Student: A lone arginine stands out among the strand residues of this site, on a PTS EIIB type-1 domain-containing protein from Bacillota. The target sequence is: MAYKELARKIVENVGGKENVRSVVHCITRLRFKLKDEGKANTEVLKNMDGVVTVMKSGGQYQVVIGNHVPDVFEAVVKEGGFETSTSQSPEDDSNDSDQSLLSRAIDTI

The starting binder is an antibody Fv: VH: QVQLVQSGAEVKKPGASVKVSCKAFGYTSDDALIHWVRQAPGQGLEWVGWIFPLFGTAKYAQKFQGRVTMTRDTSISTAYMELSRLRSDDTAVYYCARQELNTTEGGKEVWGQGTMVTVSS VL: DIQMTQSPSSVSASVGDRVTIACRASQDISKYLNWYQQRPGKAPQLLIYAASNLESGVPSRFSGSGSGTDFTLTINSLQPEDFATYYCQQESLGLLTFGGGTKLEIK

This is the structural model for those sequences.
């Protein structure tokens, strides 16, 4: 698995799996809803191989990955034991709206 | 359509620094990386690093860590790569390339024309 | 850093021939392997992204395959404009690494 170690480090540095309310992805970004953003190690994440940067926008803690984000997302979900009940496939960048996995009926803000 | 235009050729002495510019023209989103890639005469391509101009965040290949600095001026849509303590083996054409991140279409990549940097005594 | 080993370093071929170029990664890079064409004096141009997807405007005689560590670029029925240098390039961890290149020369 090419992304297991990256996913483990991402989950650790967003404050651990217990700090994650939800995670989704768009074309290039992981989009976390965190319980406490103060537990995230933003400077560590920004300096990781495999992470472009971190952005905070729209109540989301966004980890910018790049075009390989679907595989990274899959590894993050597996590593954190997060539930992905939506059957929606990755979509264009309009998918950067604030969403939970359970509430995705449309891909907008 | 996006176009990248780089600064002109440079001739430098060993130990000096060089700063190459890469200006973007056309309608662009801020959600892109600017990569720098070099090519010594008769040699292959070598990645130097990227900058994310929106935040100024940069990542460098290990080989260049400590000698390269990438910056930008978003007001003029320009990225910069500065390489210090130049050696003769830094002689190369230096390219910038823009990779759009927030797009549904893969392969949206635009390259500059290249900047020849010659390091000689 | 991920190392990319490209072979052969050069190949001589005739118009109409089929050419295959190999690229091997030092570790699993999934499908995140690109192929570039570079003509003398020009910037590289993206041909194939994500191992097998043709960039817009690239002729269908170009194809790519592979995943994990082993990748192949195939050019069917070579045309005069295909004589150039070809590079593989990985982007699986946001750090880029190029292969050493394959120079394709007219026989």
């Amino acid at each position: 698995m090419a992304y297991k170690e990256l996913a483990r480090k991402i989950v650790e540095n967003v404050g651990g799996k217990e700090n994650v309310r939800s995670v989704v992805h768009c074309i290039t970004r992981l989009r976390f809803k965190l319980k406490d953003e103060g537990k995230a190690n933003t400077e560590v994440l920004k300096n990781m191989d495999g992470v472009v940067t971190v952005m905070k926008s729209g109540g989301q803690y966004q980890v910018v990955i790049g075009n390989h984000v679907p595989d990274v997302f899959e590894a993050v979900v597996k590593e954190g034991g997060f539930e992905t009940s939506t059957s929606q496939s990755p979509e264009d960048d309009s998918n950067d709206s604030d969403q939970s996995l359970l509430s995705r009926a449309i891909d907008t803000i | 359509q996006v176009q990248l235009v780089q600064s002109g050729a440079e001739v430098k002495k060993p130990g000096a620094s060089v700063k190459v510019s890469c200006k973007a023209f056309g309608y662009t989103s801020d959600d892109a990386l600017i990569h720098w890639v070099r090519q010594a005469p008769g040699q292959g391509l070598e990645w130097v690093g990227w900058i994310f101009p929106l935040f100024g965040t940069a990542k460098y290949a290990q080989k260049f860590q400590g000698r390269v600095t990438m910056t930008r001026d978003t007001s003029i849509s320009t990225a910069y790569m500065e390489l210090s303590r130049l050696r003769s083996d830094d002689t190369a054409v230096y390219y910038c390339a823009r990779q759009e991140l927030n797009t549904t279409e893969g392969g949206k990549e635009v390259w500059g024309q290249g900047t020849m940097v010659t390091v000689s005594s | 850093d991920i190392q990319m080993t490209q072979s052969p370093s050069s190949v001589s071929a005739s118009v109409g021939d089929r050419v295959t170029i190999a690229c091997r990664a030092s570790q699993d890079i999934s499908k995140y392997l690109n192929w570039y064409q570079q003509r003398p004096g020009k910037a590289p141009q993206l041909l194939i992204y994500a191992a097998s997807n043709l960039e817009s405007g690239v002729p269908s005689r170009f194809s790519g395959s592979g995943s994990g560590t082993d990748f192949t670029l195939t050019i069917n029925s070579l045309q005069p404009e295909d004589f150039a240098t070809y590079y593989c390039q990985q982007e699986s961890l946001g750090l880029l690494t190029f292969g050493g290149g394959t120079k394709l020369e007219i026989k």

How do they meet?

Tutor: Every structure and binding effect here is a computed estimate that experiments would have to confirm. Numbering runs sequentially along each chain, and binder residues carry VH or VL. The target's Arg29 forms a salt bridge with VH Asp31, while its Val52 lies against VH Trp50 and Phe52. VL loops cover the target's Tyr3, Asp49, His68 and Asp71. Each variant is built on and compared with the incumbent, the best design so far.

Student: VH Leu54 has no steady contact with the target. Would L54M be a step backward?

Tutor: No, the prediction is more like standing still. The methionine only grazes target Met55, probably too little to matter. The start remains the incumbent.

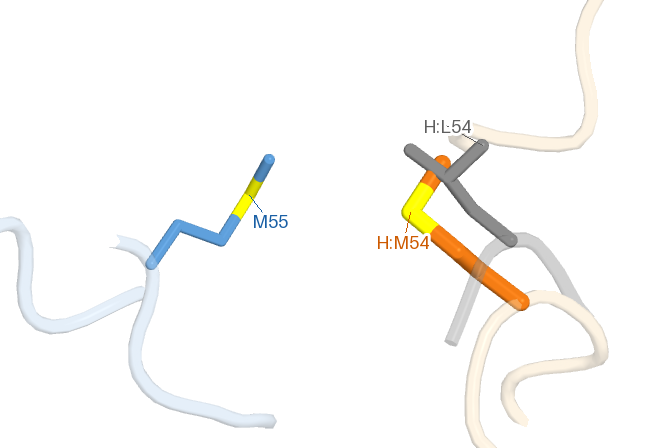
VH L54M beside target Met55, with the old side chain gray, the new one orange and the target blue. These views use one predicted model apiece and draw its polar contacts as dashes; only those that persist from model to model count as bonds in the text.

Student: VL Ser92 hydrogen-bonds through its backbone to target Tyr3 and His68. In the model, does S92P tighten or loosen the complex?

Tutor: It loosens the modelled complex, so serine stays. No reliable pose emerges, but proline restricts the backbone and lacks an amide hydrogen, which could upset those bonds.

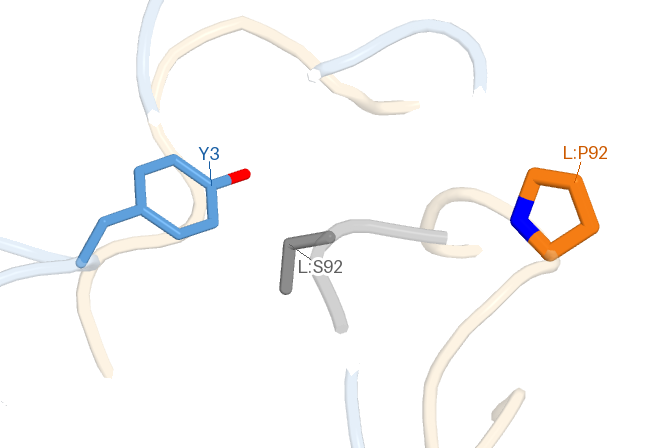
VL S92P laid onto the earlier design's pose, beside target Tyr3.

Student: VH Phe55 rests against target Thr53 and Met55. Tighter or looser binding after F55D?

Tutor: Tighter, by prediction, and this becomes the incumbent. The aspartate touches Thr53 and hydrogen-bonds to it, while VH Leu54 takes over against Met55. VH Thr104 eases off target Ile27. A polar partner seems to suit the hydroxyl of Thr53, with the neighbouring leucine supplying the nonpolar contact.

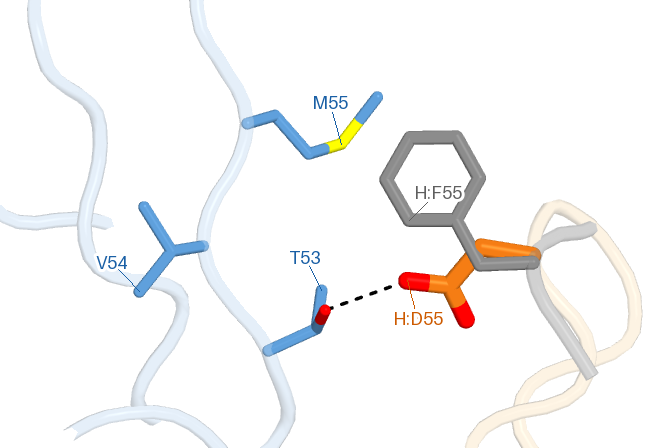
VH F55D with target Thr53, Val54 and Met55.

Student: VH Thr104 now just brushes target Ile27 and Ser97. Would T104D disrupt binding?

Tutor: No, predicted binding looks undisturbed. The aspartate settles against Ile27, but VH Leu33 loses its contact with target Val52, so the changes may cancel. The swap is not kept.

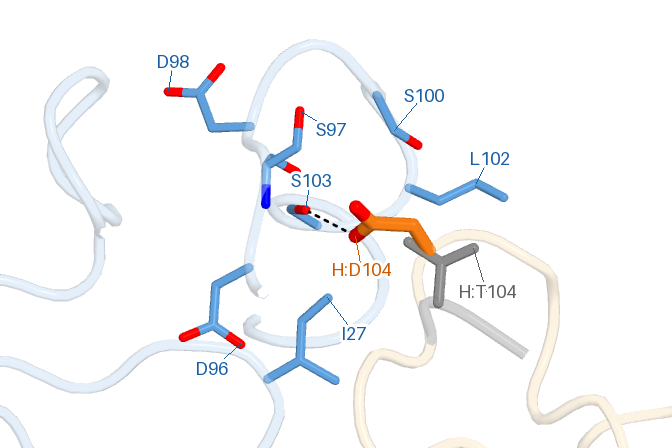
VH T104D with target residues including Ile27 and Ser97.

Student: Now pair VH T104H, at that same lightly touching position, with VL Y32V. The tyrosine lies against target Tyr3, His68 and Asp71, and hydrogen-bonds to Asp71. Would you expect the pair to help this binder engage?

Tutor: No, it is expected to hinder engagement, and both swaps are dropped. The pose is too uncertain to read. Valine has neither tyrosine's reach nor its hydroxyl, a plausible cost, but the effects of the two swaps cannot be separated.

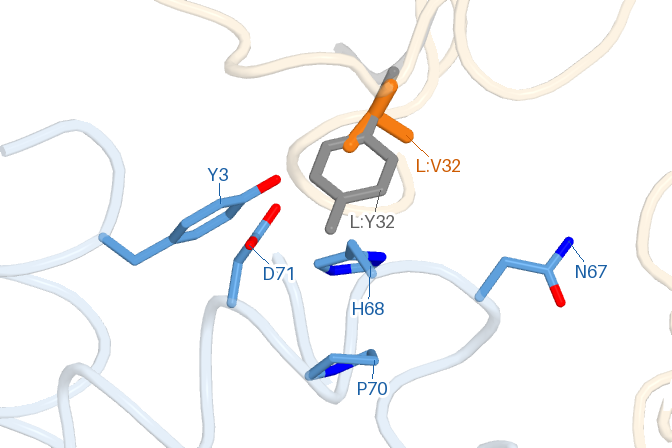
VL Y32V with target residues including Tyr3, His68 and Asp71.

Student: VH Asp31 makes the salt bridge with target Arg29. For D31Y, which way does binding move, if at all?

Tutor: Upward: computed binding improves greatly, giving a new incumbent. The tyrosine hydrogen-bonds to target Thr28 and Arg29 and presses against Arg29 and Val64, though VH Leu33 leaves target Val52. An exposed salt bridge often earns little because both charges must shed water, and a larger, neutral side chain probably gains more by covering this patch.

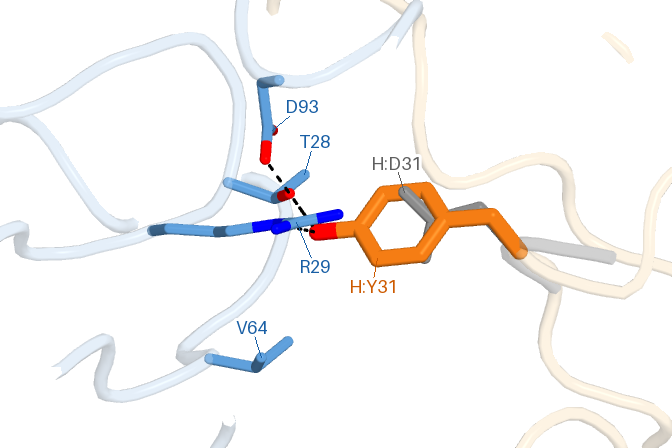
VH D31Y with target residues including Thr28, Arg29 and Val64.

Student: VH Thr103 skims target Ile27 and Asn67, and VL Ser92 has its backbone bonds to target Tyr3 and His68. Would VH T103R with VL S92L be a step backward?

Tutor: No, a predicted step forward, and both join the incumbent. The leucine keeps the backbone bond to Tyr3 and adds packing there, though the His68 bond goes. The arginine merely grazes Asn67. VH Leu101 gains contact with target Val52, and VL Leu93 with target Asp49, while the first VL loop gives up some contacts with target Ala2 and Asp71. Covering Tyr3 is an appealing explanation, but neither swap can take sole credit.

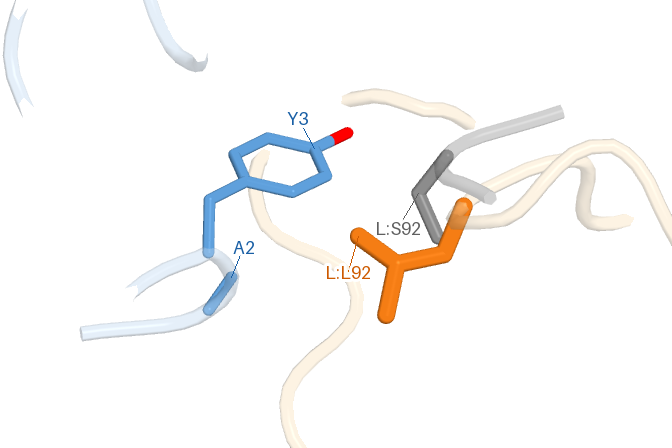
VL S92L with target Ala2 and Tyr3.

Student: VH Tyr31 touches and hydrogen-bonds to target Thr28 and Arg29. Does Y31F tighten or loosen the modelled complex?

Tutor: It loosens it in the model, so tyrosine stays. Phenylalanine lies against target Arg29 and Val64 without either hydrogen bond, and VH Leu54 slips off target Met55. Perhaps a rigid ring with no polar tip fits this partly polar patch less well.

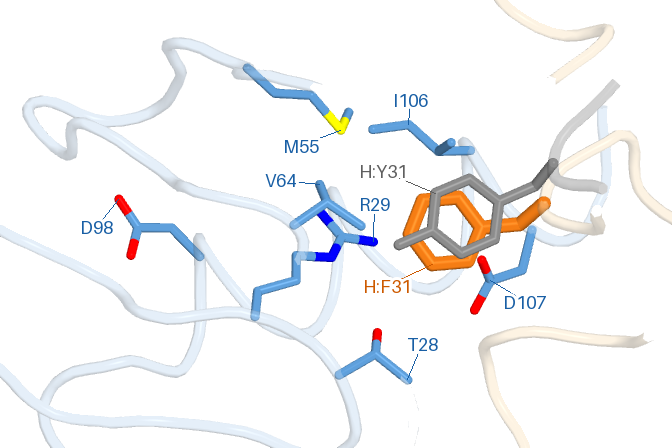
VH Y31F with target residues including Thr28, Arg29, Met55 and Val64.

Student: VH Leu101 sits against target Val52. Tighter or looser after L101I?

Tutor: Neither, really, as computed, and leucine stays. Isoleucine meets target Thr28 and Val64 instead. VH Asn102 gains contacts, including a hydrogen bond to target Asn67, and VH Tyr31 reaches target Met55, but VH Leu54 and Asp55 lose packing. It looks like an even trade.

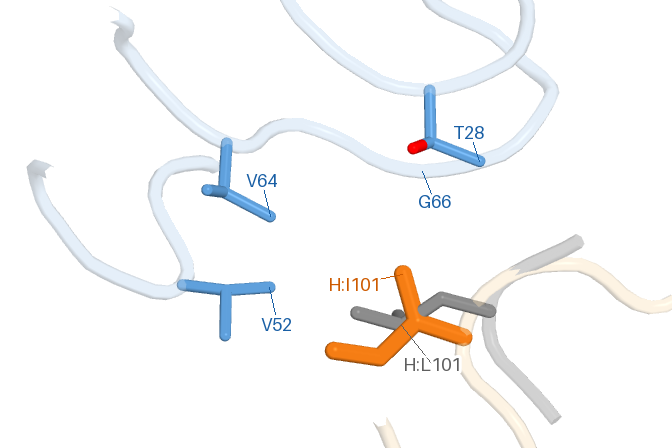
VH L101I with target Thr28, Val52, Val64 and Gly66.

Student: Back to VH Tyr31, with its bonds to target Thr28 and Arg29. Would Y31M disrupt binding?

Tutor: No, modelled binding is about the same, so the incumbent holds. Methionine lies along Arg29 without those bonds, so their loss alone cannot explain the phenylalanine result. Its flexibility may allow compensation: VH Leu101 moves from target Val52 to Thr28 and makes a backbone bond with target Asn67, although VH Leu54 and Lys59 each lose a contact.

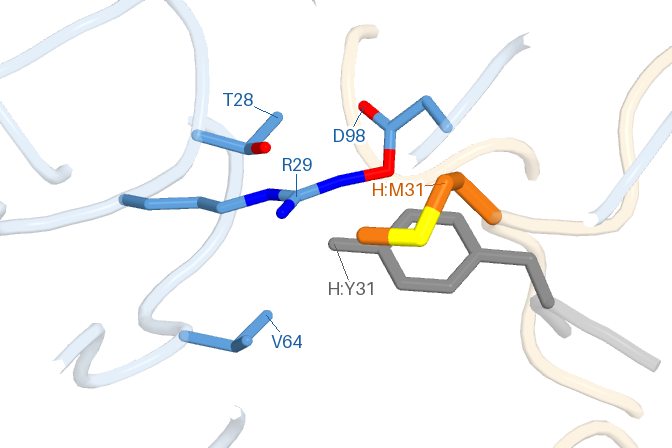
VH Y31M with target residues including Thr28, Arg29 and Val64.

Student: VH Arg103 hardly reaches target Asn67. VL Leu93 nestles against target Tyr3, Asp49 and Gly50, with a backbone bond to Gly50. Would you expect VH R103S plus VL L93R to help?

Tutor: No, the pair is predicted to hinder engagement severely and is dropped. The serine still skims Asn67. The new arginine keeps the Asp49 contact and the backbone bond but no longer covers Tyr3 or Gly50, and VH Leu54 and Leu101 lose their packing too. Losing nonpolar cover may be the cost, even with an acidic partner nearby, though either swap could contribute.

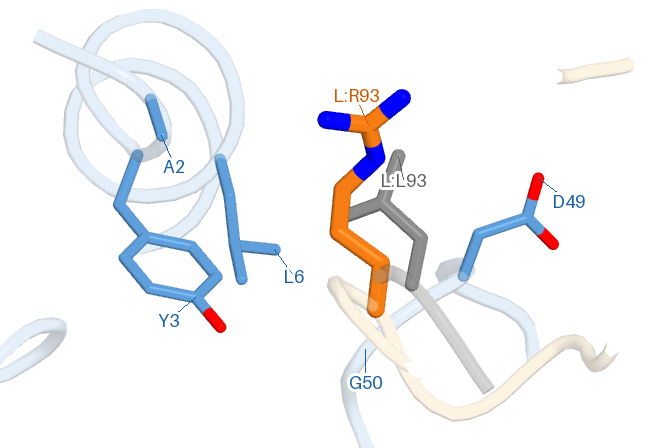
VL L93R with target residues including Tyr3, Asp49 and Gly50.

Student: VH Asn102 lightly touches target Ile27 and Thr28. What is the direction of any change with N102P?

Tutor: Downward: predicted binding deteriorates, and asparagine stays. Proline sits closer against both residues, and VH Arg103 gains a backbone bond to target Asn67, but VH Leu101 leaves target Val52. The contacts alone do not explain the decline; proline may constrain the loop unfavorably.

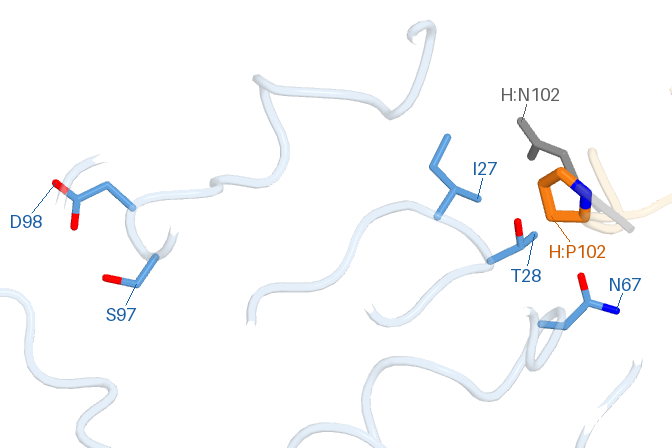
VH N102P with target residues including Ile27, Thr28 and Asn67.

Student: VH Thr104 makes only glancing contact with target Ile27. Would T104K set the binder back?

Tutor: No, it stands still in the prediction, and threonine stays. Lysine leans on Ile27, and VH Arg103 gains a backbone bond to target Asn67. Since either charge is tolerated here, the position probably remains largely exposed to water.

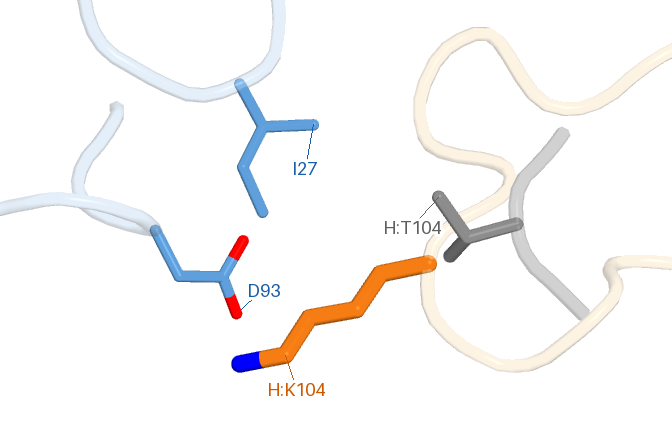
VH T104K with target Ile27 and Asp93.

Student: VH Phe52 lies over target Val52 and Thr53. Does F52N tighten or loosen the complex?

Tutor: It loosens the modelled complex greatly, so phenylalanine stays. Asparagine scarcely reaches either residue. VH Asp55 loses its packing against Thr53 and VH Lys59 its bond to the backbone of target Lys46, although VH Arg103 moves against target Asn67. A small polar side chain probably cannot replace the ring's cover of this strand, or its support for neighbouring contacts.

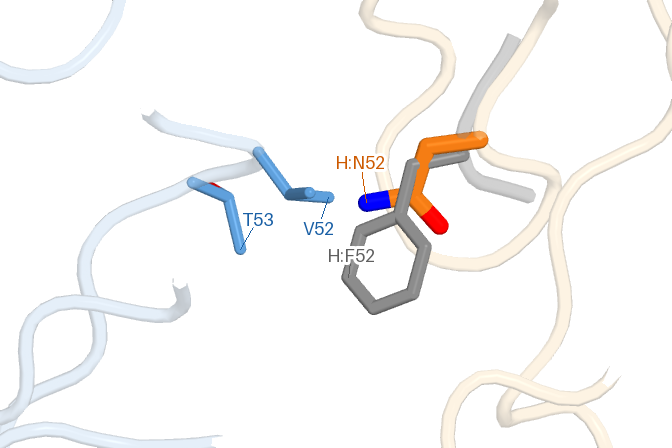
VH F52N with target Val52 and Thr53.

Student: VL Lys31 just brushes target Asp71. Tighter or looser after K31R?

Tutor: Neither, by prediction, and lysine stays. Arginine does form a salt bridge with Asp71, but the cost of shedding water may offset the attraction.

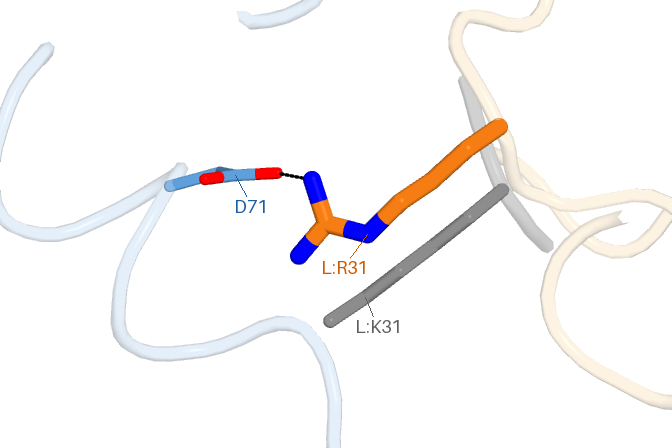
VL K31R with target Asp71.

Student: VH Asn102 still grazes target Ile27 and Thr28. Would N102V disrupt binding?

Tutor: No, computed binding looks undisturbed, and the incumbent holds. Valine rests against Ile27 with no evident benefit. That suggests proline's trouble here comes from its backbone constraint more than from losing asparagine.

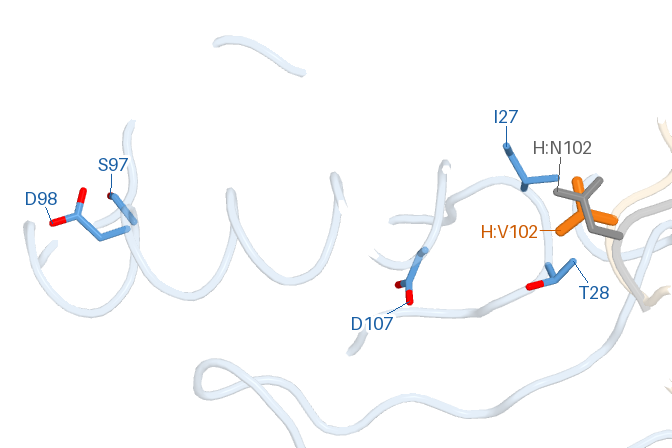
VH N102V with target residues including Ile27 and Thr28.

Student: Which design comes out best overall?

Tutor: The one carrying VH D31Y, F55D and T103R with VL S92L. It is predicted to bind far better than the start, and its interface is confidently modelled. Its sequence is: VH: QVQLVQSGAEVKKPGASVKVSCKAFGYTSDYALIHWVRQAPGQGLEWVGWIFPLDGTAKYAQKFQGRVTMTRDTSISTAYMELSRLRSDDTAVYYCARQELNRTEGGKEVWGQGTMVTVSS VL: DIQMTQSPSSVSASVGDRVTIACRASQDISKYLNWYQQRPGKAPQLLIYAASNLESGVPSRFSGSGSGTDFTLTINSLQPEDFATYYCQQELLGLLTFGGGTKLEIK

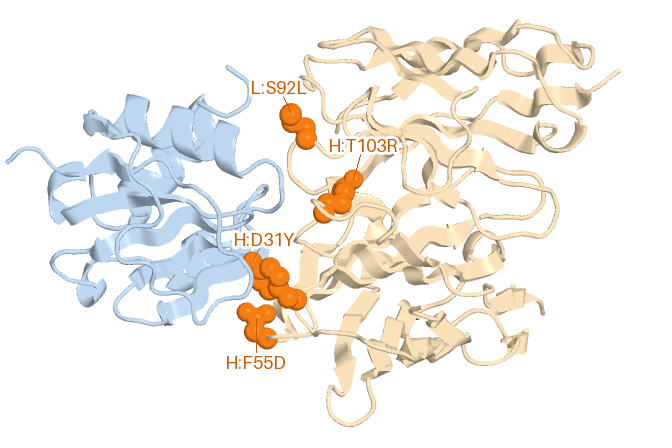
The whole final complex, with the target pale blue, the binder pale orange and side chains that differ from the start as orange spheres.

Student: So what does this target want from a binder?

Tutor: The predictions favor nonpolar cover edged with hydrogen bonds. On the target's strands, that means aromatic VH Phe52 beside VH Trp50 over Val52, and a small polar partner, VH Asp55, for Thr53. At target Arg29, they favor tyrosine at VH position 31, with methionine comparable and phenylalanine or aspartate poorer.

Around target Tyr3, the favored design has VL Tyr32, Leu92 and Leu93, with both leucines making backbone hydrogen bonds, though the evidence for those side chains comes from paired swaps. Extra contact with target Ile27 or a salt bridge to target Asp71 brings no predicted gain. The predictions favor avoiding proline at VL 92 and VH 102, a small polar residue at VH 52 and, more tentatively, a small side chain at VL 32 or a charged one at VL 93.